Binding the Arginine-Rich Face of a Phosphopantetheinyl Transferase

The most distinctive residue of this site is a histidine, held in a target loop with arginines close by on both sides. It belongs to a 4-phosphopantetheinyl transferase family protein from Myxococcia, whose relatives attach the phosphopantetheine arm to carrier proteins. The binder is a 64-residue miniprotein. Every structure here, and every verdict on whether a change strengthens, weakens or preserves binding, is computed, not measured.

Target sequence: MIGNDVVDLGDPESRAEGRHPRFDERVFDEAERALIEASGQPERIRWLLWAAKESAYKAARKADPRTVFAPSRFHTERCADAWLTVGIGDRRFRVDVVMGAGHLHAVARGAADPPAAVHSAVARLPALATGSEAVRQLAIARLSRLLAVAPEELAIRREGRIPALWLRGSRSPADLSLSHHGRFVAFACRLP

Starting binder sequence: MKTVKDLPISAIRRNAKFLLKKYMTREGVLEFLNSDLEDPDDWVTYASLGFTEAELAKVEAEHD

The predicted pose of the binder on its target:
Amino acid sequence: MIGNDVVDLGDPESRAEGRHPRFDERVFDEAERALIEASGQPERIRWLLWAAKESAYKAARKADPRTVFAPSRFHTERCADAWLTVGIGDRRFRVDVVMGAGHLHAVARGAADPPAAVHSAVARLPALATGSEAVRQLAIARLSRLLAVAPEELAIRREGRIPALWLRGSRSPADLSLSHHGRFVAFACRLP
Amino acid sequence: MKTVKDLPISAIRRNAKFLLKKYMTREGVLEFLNSDLEDPDDWVTYASLGFTEAELAKVEAEHD
């Protein structure tokens, strides 16, 4: 199961101004808050930990649709330079994080999942495009090249709230996750 | 200790919209916003923040 989350660090929603004064206490446990406070770049760590939780949630809800996004229930159990482990109850997710110019991208996968190819990309949102439209176009462009098919042979349809990839009119076994925030769109895809 | 009541209404509305876009329920968002307010008479509501049903539905439709 895969999830992803992109964060535009320059977006007004990402800035400290006007943030709920208890945001960190409501989202993060004591160990997580210590990581934020010890960092020379606390805003980047705050949003890294947030994105890890949200990407893990998006993976977790695929296995259990009753999963609710309550950020304080998702705990960072290990944090290394480029990846971390997020836990909820007895479930565990490995989250790989890439820091870019003014954004970050987290990709979560079930820690117990079999090894599989994971493909991901981030792009800037084109002018006048919606995030939903742009991320679908990005995913189709990248996956059609990867699968060596024409873009029009791929479609993305929702199965409930979860995006699904279709190839030539049949449901692909690929596991797809979409995200957008501010100026950025992103996807991740796990191929069987 | 500061609470949600220390923010201008425009900032409280931004916090609510952010949380709604991130798959939190309407009830969960209000619980988050009001978590440090012991007196229910001090709690913010979507109505007290000036939200309409149409606005809330539009924000919720921005889920990925």

The histidine is target His20. In the starting model, binder Val4 and Phe32 lie against it, and Asn15 hydrogen-bonds to the backbone of Gly18 and His20. Along the binder's first helix, Phe18 sits against target Trp47 and Trp50, while Lys21 and Lys22 form salt bridges with target acids. The binder's C-terminal end lies near target His180 and Arg158. Each variant below is compared with the incumbent, the best design so far.

1. The first variant combines Lys2 to Pro and Ser35 to Gly, both in loops, with Arg14 to Gln in helix 1. The variant's predicted binding falls far below that of the starting design, which remains the incumbent. Pro2 gives up Lys2's contact with target Pro21 but gains a backbone hydrogen bond to Arg22. Gln14 makes no lasting contact. Gly35 loses the hydrogen bond to target Arg26, presumably because glycine has no side chain to offer. Leu7 and Ala11 also lose their contact with Gly18. The three substitutions cannot be separated.

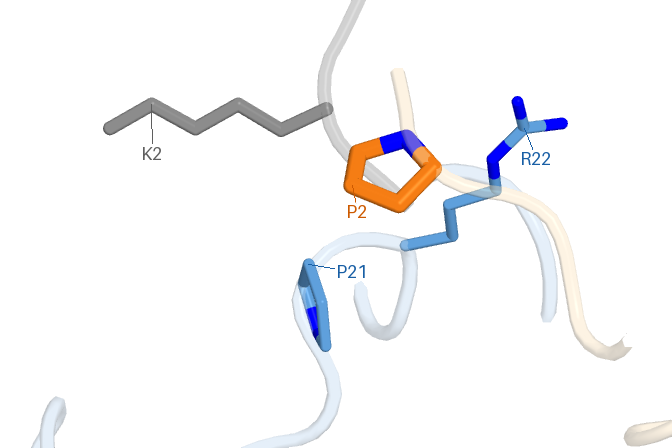
Lys2 to Pro in the binder, with the old side chain in gray, the new one in orange and target residues Pro21 and Arg22 in blue. Each close-up shows one of several predicted models, with close polar atoms joined by dashes; only those that persist from model to model count as bonds in the text.

2. Two helical substitutions come next: Phe32 to Asn in helix 2 and Glu62 to Asp in helix 3. Following this pair, the complex shows severely impaired binding in the prediction, and the incumbent stays. Phe32 had rested against target His20, Phe23, Arg26 and Val27, while Glu62 only skirted His180. The new model is too uncertain for its contacts to be read. A likely factor is that asparagine, small and polar, cannot replace the phenylalanine ring, though Glu62 to Asp changes at the same time.

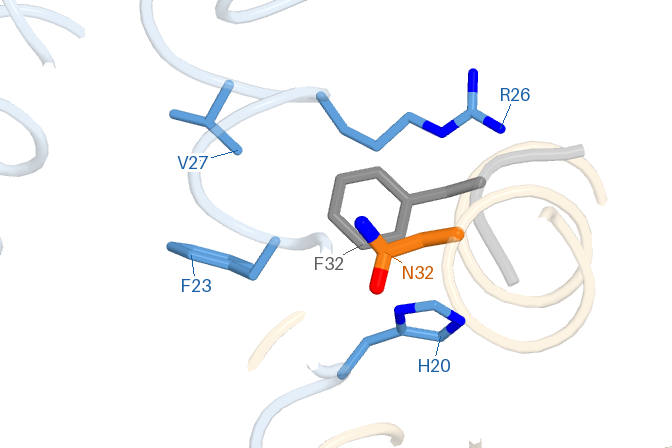
Phe32 to Asn in the binder, beside target His20, Phe23, Arg26 and Val27.

3. This variant changes three helix 1 residues: Asn15 to Glu, Phe18 to Leu and Leu19 to Phe. Provided all three are present, the binder's hold on the target is predicted to loosen greatly, so none is kept. In the incumbent, Asn15 bonds to the backbone of Gly18 and His20, Phe18 lies against Glu13, Trp47 and Trp50, and Leu19 grazes Trp50. No reliable arrangement replaces these. Leucine's lack of an aromatic ring to set against the two tryptophans may contribute, but the trial does not isolate it.

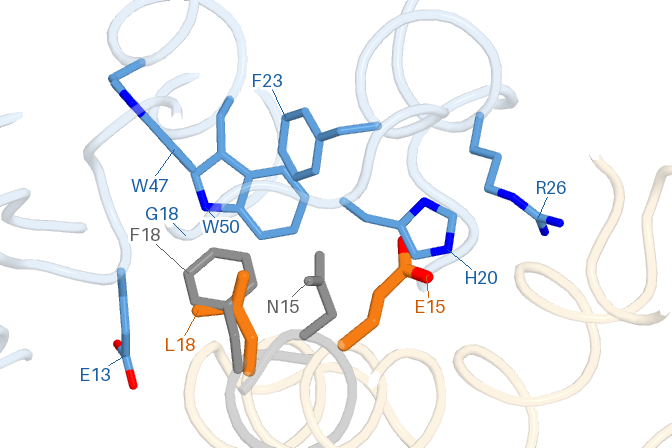
Asn15 to Glu and Phe18 to Leu in the binder, with target Glu13, Gly18, His20, Phe23, Arg26, Trp47 and Trp50.

4. A single substitution, His63 to Glu, alters the loop near the C-terminus. The variant's binding is predicted to underperform the incumbent's by a wide margin, and His63 is retained. That histidine makes only marginal contact with target Arg158, and the glutamate has no dependable modelled position. The contacts do not explain so large a loss; charge alone would suggest that an acid suits a neighboring arginine.

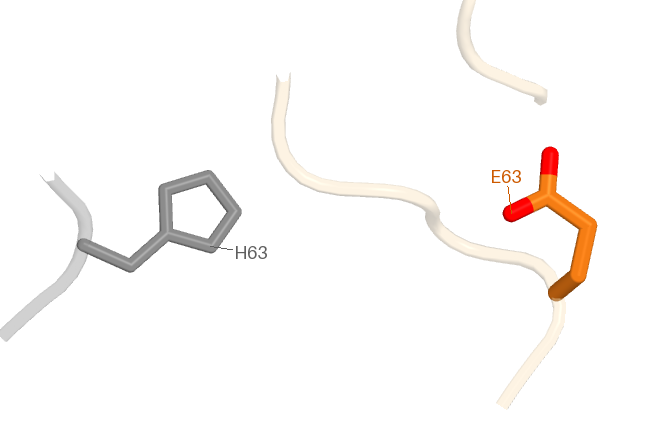
His63 to Glu, laid onto the earlier design's pose, with no target residue close enough to be drawn.

5. Here Met1 to Lys and Lys2 to Pro alter the N-terminal loop, and Glu62 to Asp alters helix 3. Following these substitutions, the complex shows improved predicted binding, and all three carry forward in a new incumbent. Lys1 loses Met1's contact with target Arg22, while Pro2 keeps the contact with Pro21. Asp62 forms a side-chain hydrogen bond to His180, where Glu62 had only a marginal contact. That new bond is a plausible source of the gain, but the trial does not single it out.

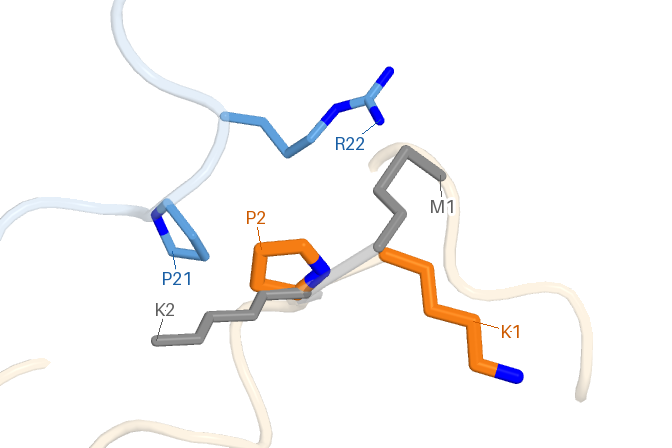
Met1 to Lys and Lys2 to Pro in the binder, near target Pro21 and Arg22.

6. This variant joins Val4 to Ala in the N-terminal loop, Phe32 to Tyr in helix 2 and Asp64 to Ser at the C-terminus. Provided the three are present, the binder's hold is predicted to loosen greatly, and the incumbent stands. Val4 and Phe32 both lie against His20; Phe32 also touches Phe23, Arg26 and Val27. Asp64 rests on Leu178, Ser179 and His180 and hydrogen-bonds to His180. The new contacts cannot be read with confidence. Serine's loss of negative charge on an arginine-rich surface may hurt, but the blame cannot be divided.

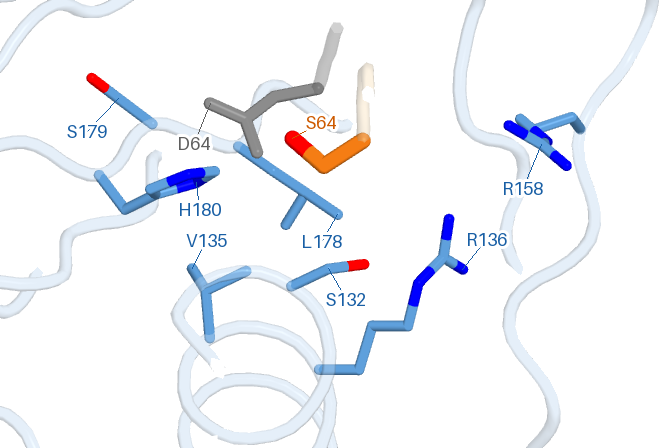
Asp64 to Ser in the binder, with target Ser132, Val135, Arg136, Arg158, Leu178, Ser179 and His180.

7. Val4 to Ser, in the N-terminal loop, is paired with Leu19 to Ile in helix 1. The variant's predicted binding is far poorer than the incumbent's, and neither change is kept. Val4 lies against target His20, and Leu19 lightly meets Trp50; neither replacement has a trustworthy modelled position. Serine is smaller and more polar than valine, so it probably offers less nonpolar surface to His20. The isoleucine may also matter.

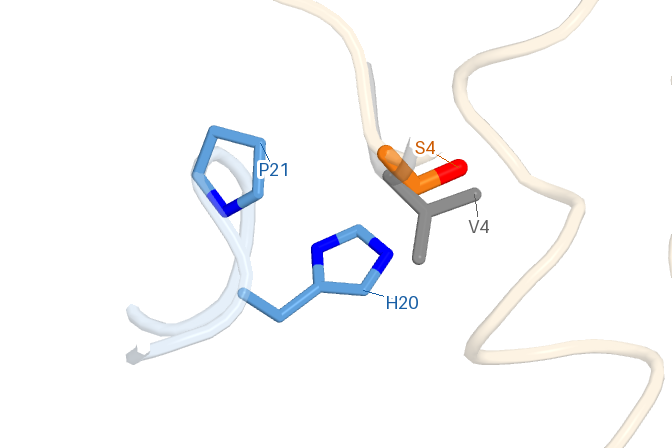
Val4 to Ser, laid onto the earlier design's pose, near target His20 and Pro21.

8. Lys21 to Ser in helix 1 accompanies Phe32 to Thr in helix 2. Following this pair, the complex shows severely impaired predicted binding, and the incumbent is unchanged. Lys21 had formed a salt bridge with target Glu13, and Phe32 had covered His20, Phe23, Arg26 and Val27. The model does not settle on new contacts. Serine has no charge with which to keep the salt bridge, one probable cost, though the loss of the aromatic ring is tested at the same time.

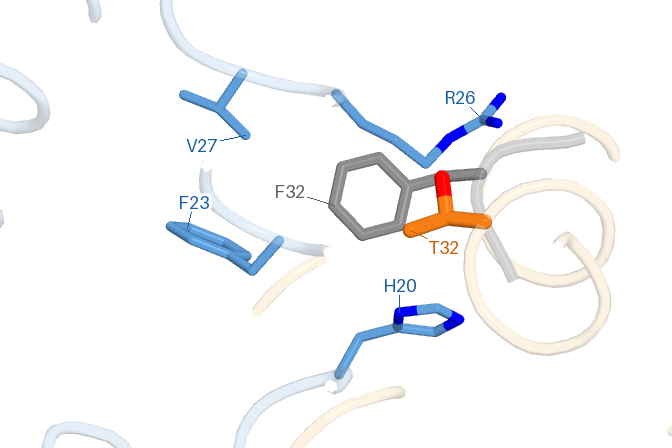
Phe32 to Thr in the binder, beside target His20, Phe23, Arg26 and Val27.

9. Asp64 to Glu is a lone substitution at the C-terminal residue. Provided it is present, the binder's hold on the target is predicted to tighten, and Glu64 joins the incumbent. Asp64's contacts with Leu178, Ser179 and His180 give way to a salt bridge with Arg136 and a backbone hydrogen bond to Arg61. Nearby, His63 now rests against Arg161; farther off, Asn15 meets Arg19, and Lys1 comes close to the like-charged Arg22. The longer acidic side chain probably helps by reaching Arg136.

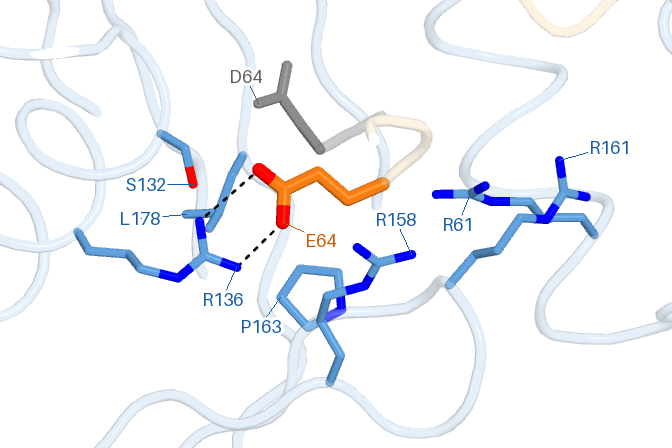
Asp64 to Glu in the binder, with target Arg61, Ser132, Arg136, Arg158, Arg161, Pro163 and Leu178.

10. Two loop substitutions are combined: Tyr23 to Gly, just after helix 1, and His63 to Glu. The variant's binding is predicted to outperform the incumbent's, and both changes carry forward. Gly23 sheds most of Tyr23's contact with target Glu54, Tyr57, Lys58 and Phe69. Glu63 gives up His63's contacts with Arg161 but forms a salt bridge with Arg61, keeping the backbone hydrogen bond to Arg158. Elsewhere, Pro2 gains a backbone hydrogen bond to Arg22 and Arg14 settles against Pro12 and Glu13, while Lys22 loses its salt bridge with Glu54 and Asn15 its contact with Arg19. The new acid–arginine pairing is a reasonable explanation, but His63 to Glu did badly alone in the starting design, so its value seems to depend on context.

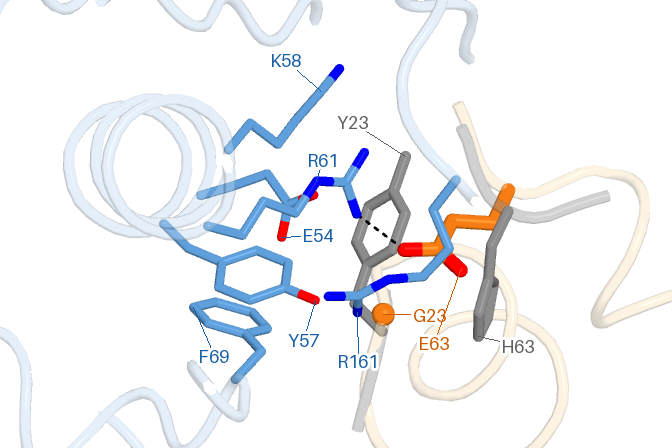
Tyr23 to Gly and His63 to Glu in the binder, with target Glu54, Tyr57, Lys58, Arg61, Phe69 and Arg161.

11. Asn15 to Asp and Phe18 to Tyr, in helix 1, are combined with Ala61 to Lys in helix 3. Following these substitutions, the complex shows impaired predicted binding, and the incumbent remains. Asp15 keeps the hydrogen bond to the backbone of His20 but loses the one to Gly18. Tyr18 preserves Phe18's contacts with Glu13, Trp47, Trp50 and His181 and adds a hydrogen bond to Trp50. Lys61 loses the backbone hydrogen bond to Arg158, and Glu64 loses several contacts. Placing a positive lysine near Arg158 may be unfavorable, though the trial cannot assign the loss.

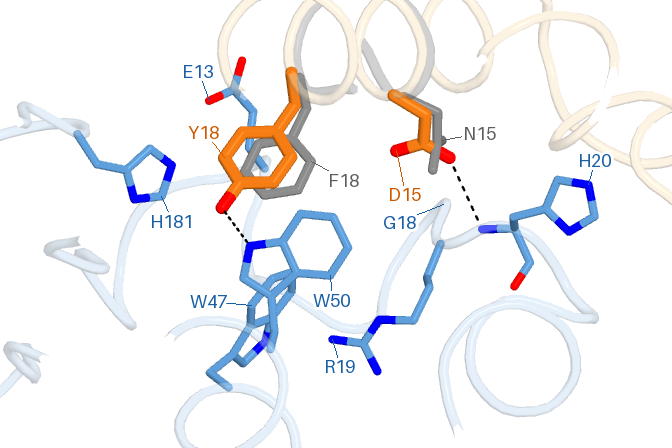
Asn15 to Asp and Phe18 to Tyr in the binder, with target Glu13, Gly18, Arg19, His20, Trp47, Trp50 and His181.

12. This variant contains Lys21 to Arg in helix 1 and two loop changes, Ser35 to Gly and Asp41 to Ala. Provided they are present, the binder's hold is predicted to stay about the same, and the incumbent is kept. Arg21 maintains the salt bridge with Glu13, as expected when one positive side chain replaces another. Gly35 loses most of Ser35's contact with Arg26, while neighboring Asp36 gains a salt bridge with that arginine. Residue 41 has no lasting target contact in either form.

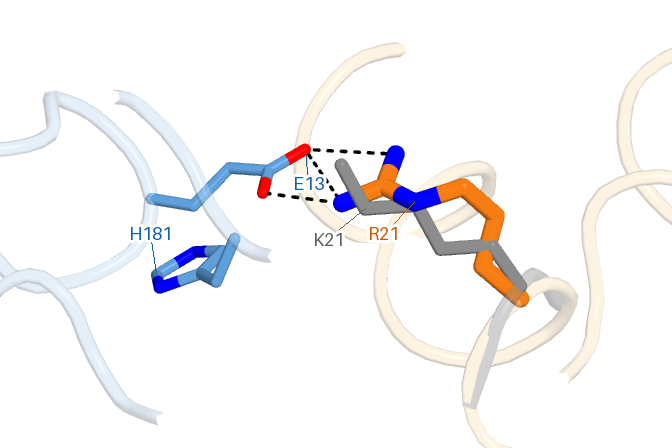
Lys21 to Arg in the binder, near target Glu13 and His181.

13. Phe32 to Glu in helix 2 is joined by Ala61 to Asn in helix 3. The variant's predicted binding is far weaker than the incumbent's, and neither substitution is adopted. Phe32 covers His20, Phe23, Arg26 and Val27, and Ala61 supplies a backbone hydrogen bond to Arg158. The replacements have no clear modelled contacts. A charged glutamate is probably a poor substitute for an aromatic ring beside Phe23 and Val27, even with Arg26 nearby, but Asn61 may share the blame.

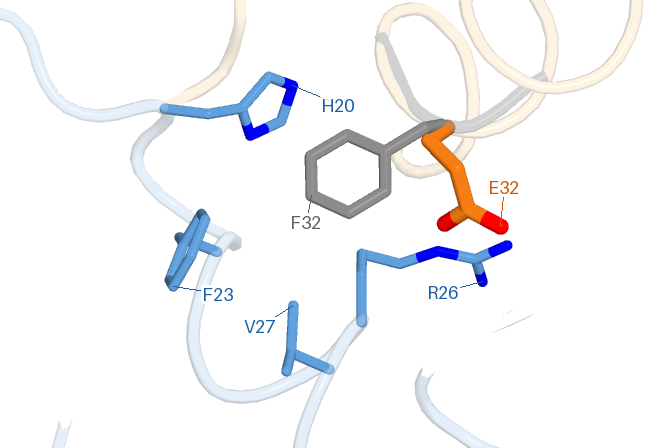
Phe32 to Glu, laid onto the earlier design's pose, beside target His20, Phe23, Arg26 and Val27.

14. Thr3 to Tyr, in the N-terminal loop, is combined with Lys22 to Leu in helix 1. Following this pair, the complex shows severely impaired predicted binding, and the incumbent stays. Thr3 only brushes Pro21, whereas Lys22 forms a salt bridge with target Asp5 and lies against Trp50 and Glu54. The variant's contacts are unresolved. Leucine cannot pair with Asp5 because it is uncharged, a likely cost, although Tyr3 is not excluded as a cause.

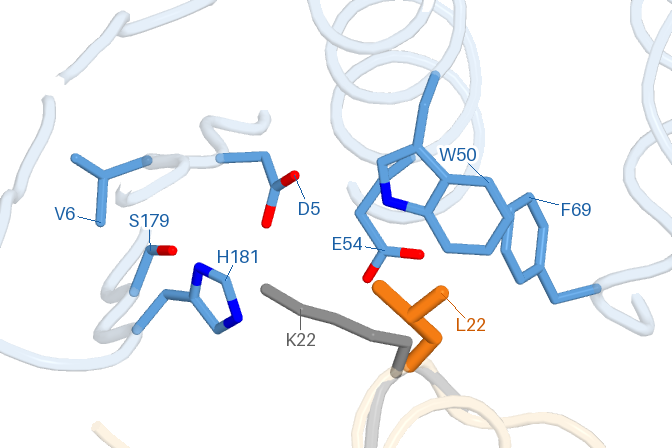
Lys22 to Leu, laid onto the earlier design's pose, with target Asp5, Val6, Trp50, Glu54, Phe69, Ser179 and His181.

15. Lys1 to Ala at the N-terminus is paired with Glu31 to Asp in helix 2. Provided both are present, the binder's hold is predicted to remain about the same, and the incumbent is retained. Ala1 loses contact with Arg22, and Asp36 loses its salt bridge with that residue, while Phe32 gains a backbone hydrogen bond to His20. Asp31, like Glu31, stays at the edge of Arg26. Losing Lys1 may cost little because lysine and Arg22 carry like charges.

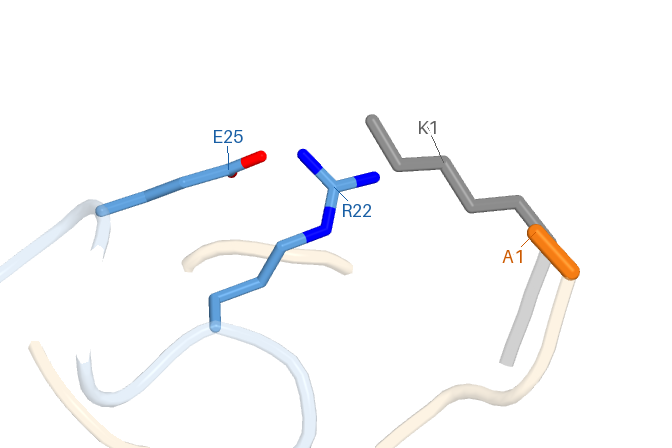
Lys1 to Ala in the binder, near target Arg22 and Glu25.

16. This variant combines Lys1 to Met, Ser35 to Gly and Glu64 to Asp. The variant's binding is predicted to parallel the incumbent's, which is not replaced. Met1 and Gly35 make weaker contact with Arg22 and Arg26, but Asp36 gains a salt bridge with Arg26. Asp64 keeps the salt bridge with Arg136 and the backbone hydrogen bond to Arg61, gains a hydrogen bond to His180, and loses its links to Ser132 and Arg158. Retaining the negative charge probably helps preserve binding.

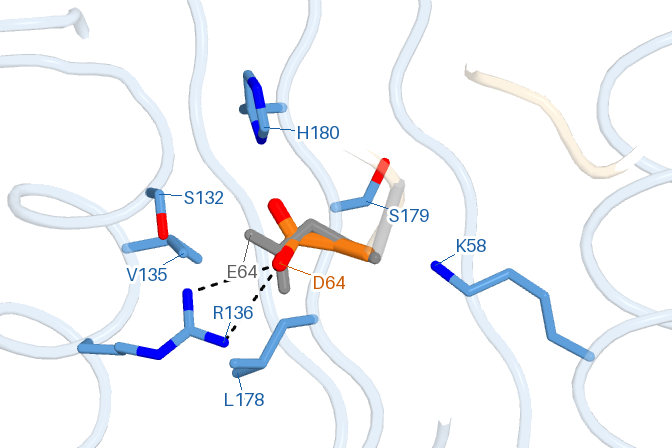
Glu64 to Asp in the binder, with target Lys58, Ser132, Val135, Arg136, Leu178, Ser179 and His180.

17. Phe32 to Trp is tested alone in helix 2. Following it, the complex shows severely impaired predicted binding, and Phe32 stays. Trp32 still meets His20, Phe23 and Arg26 but loses Val27. Farther away, Pro2 loses its backbone hydrogen bond to Arg22, Leu19 its contact with Trp50, and Glu64 its backbone hydrogen bond to Arg61. Tryptophan is larger than phenylalanine and may not fit the same space, though the contacts show only part of the reason.

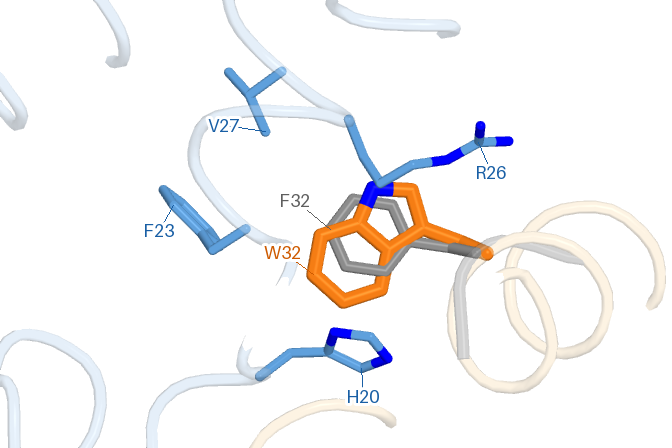
Phe32 to Trp in the binder, beside target His20, Phe23, Arg26 and Val27.

The overall best is the variant from paragraph 10. It differs from the start by Lys1, Pro2, Gly23, Asp62, Glu63 and Glu64, and its predicted binding is far better.

Final binder sequence: KPTVKDLPISAIRRNAKFLLKKGMTREGVLEFLNSDLEDPDDWVTYASLGFTEAELAKVEADEE

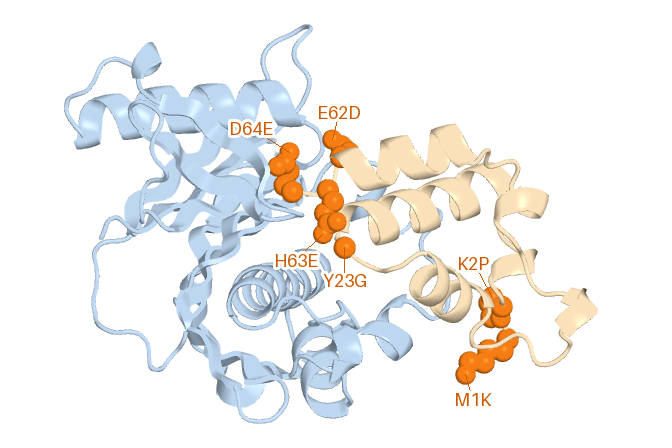
The whole final complex, with the target in pale blue, the binder in pale orange and the side chains that differ from the start as orange spheres.

What this target wants from a binder

The predictions favor phenylalanine at binder position 32, against target His20, Phe23, Arg26 and Val27. Asn, Tyr, Thr, Glu and Trp all accompany large losses there, but only Trp is tested alone. Near His20, Val4 also appears worth keeping: Ala and Ser both fail, each in company. Asn15 suits the backbone of Gly18 and His20, and an aromatic residue at 18 suits the tryptophans; the evidence for both comes from combined changes.

Charge should complement the surface. A positive residue at 21 faces Glu13, and Arg serves about as well as Lys in a combined variant. Lys22 faces Asp5, and its replacement by leucine coincides with a large loss. At the C-terminal end, acids suit the arginines: Glu64 improves on Asp64 when tested alone, although Asp is tolerated later alongside other changes. Asp62 and Glu63 belong to successful combinations, but Glu63 fails in the starting design, so it is best judged in context.

Positions 1 and 35 look more forgiving in the later designs, and Gly23 is acceptable in the best one. The predictions advise against polar, charged or oversized replacements at 32, loss of charge at 21 or 22, and, more tentatively, added positive charge near Arg158.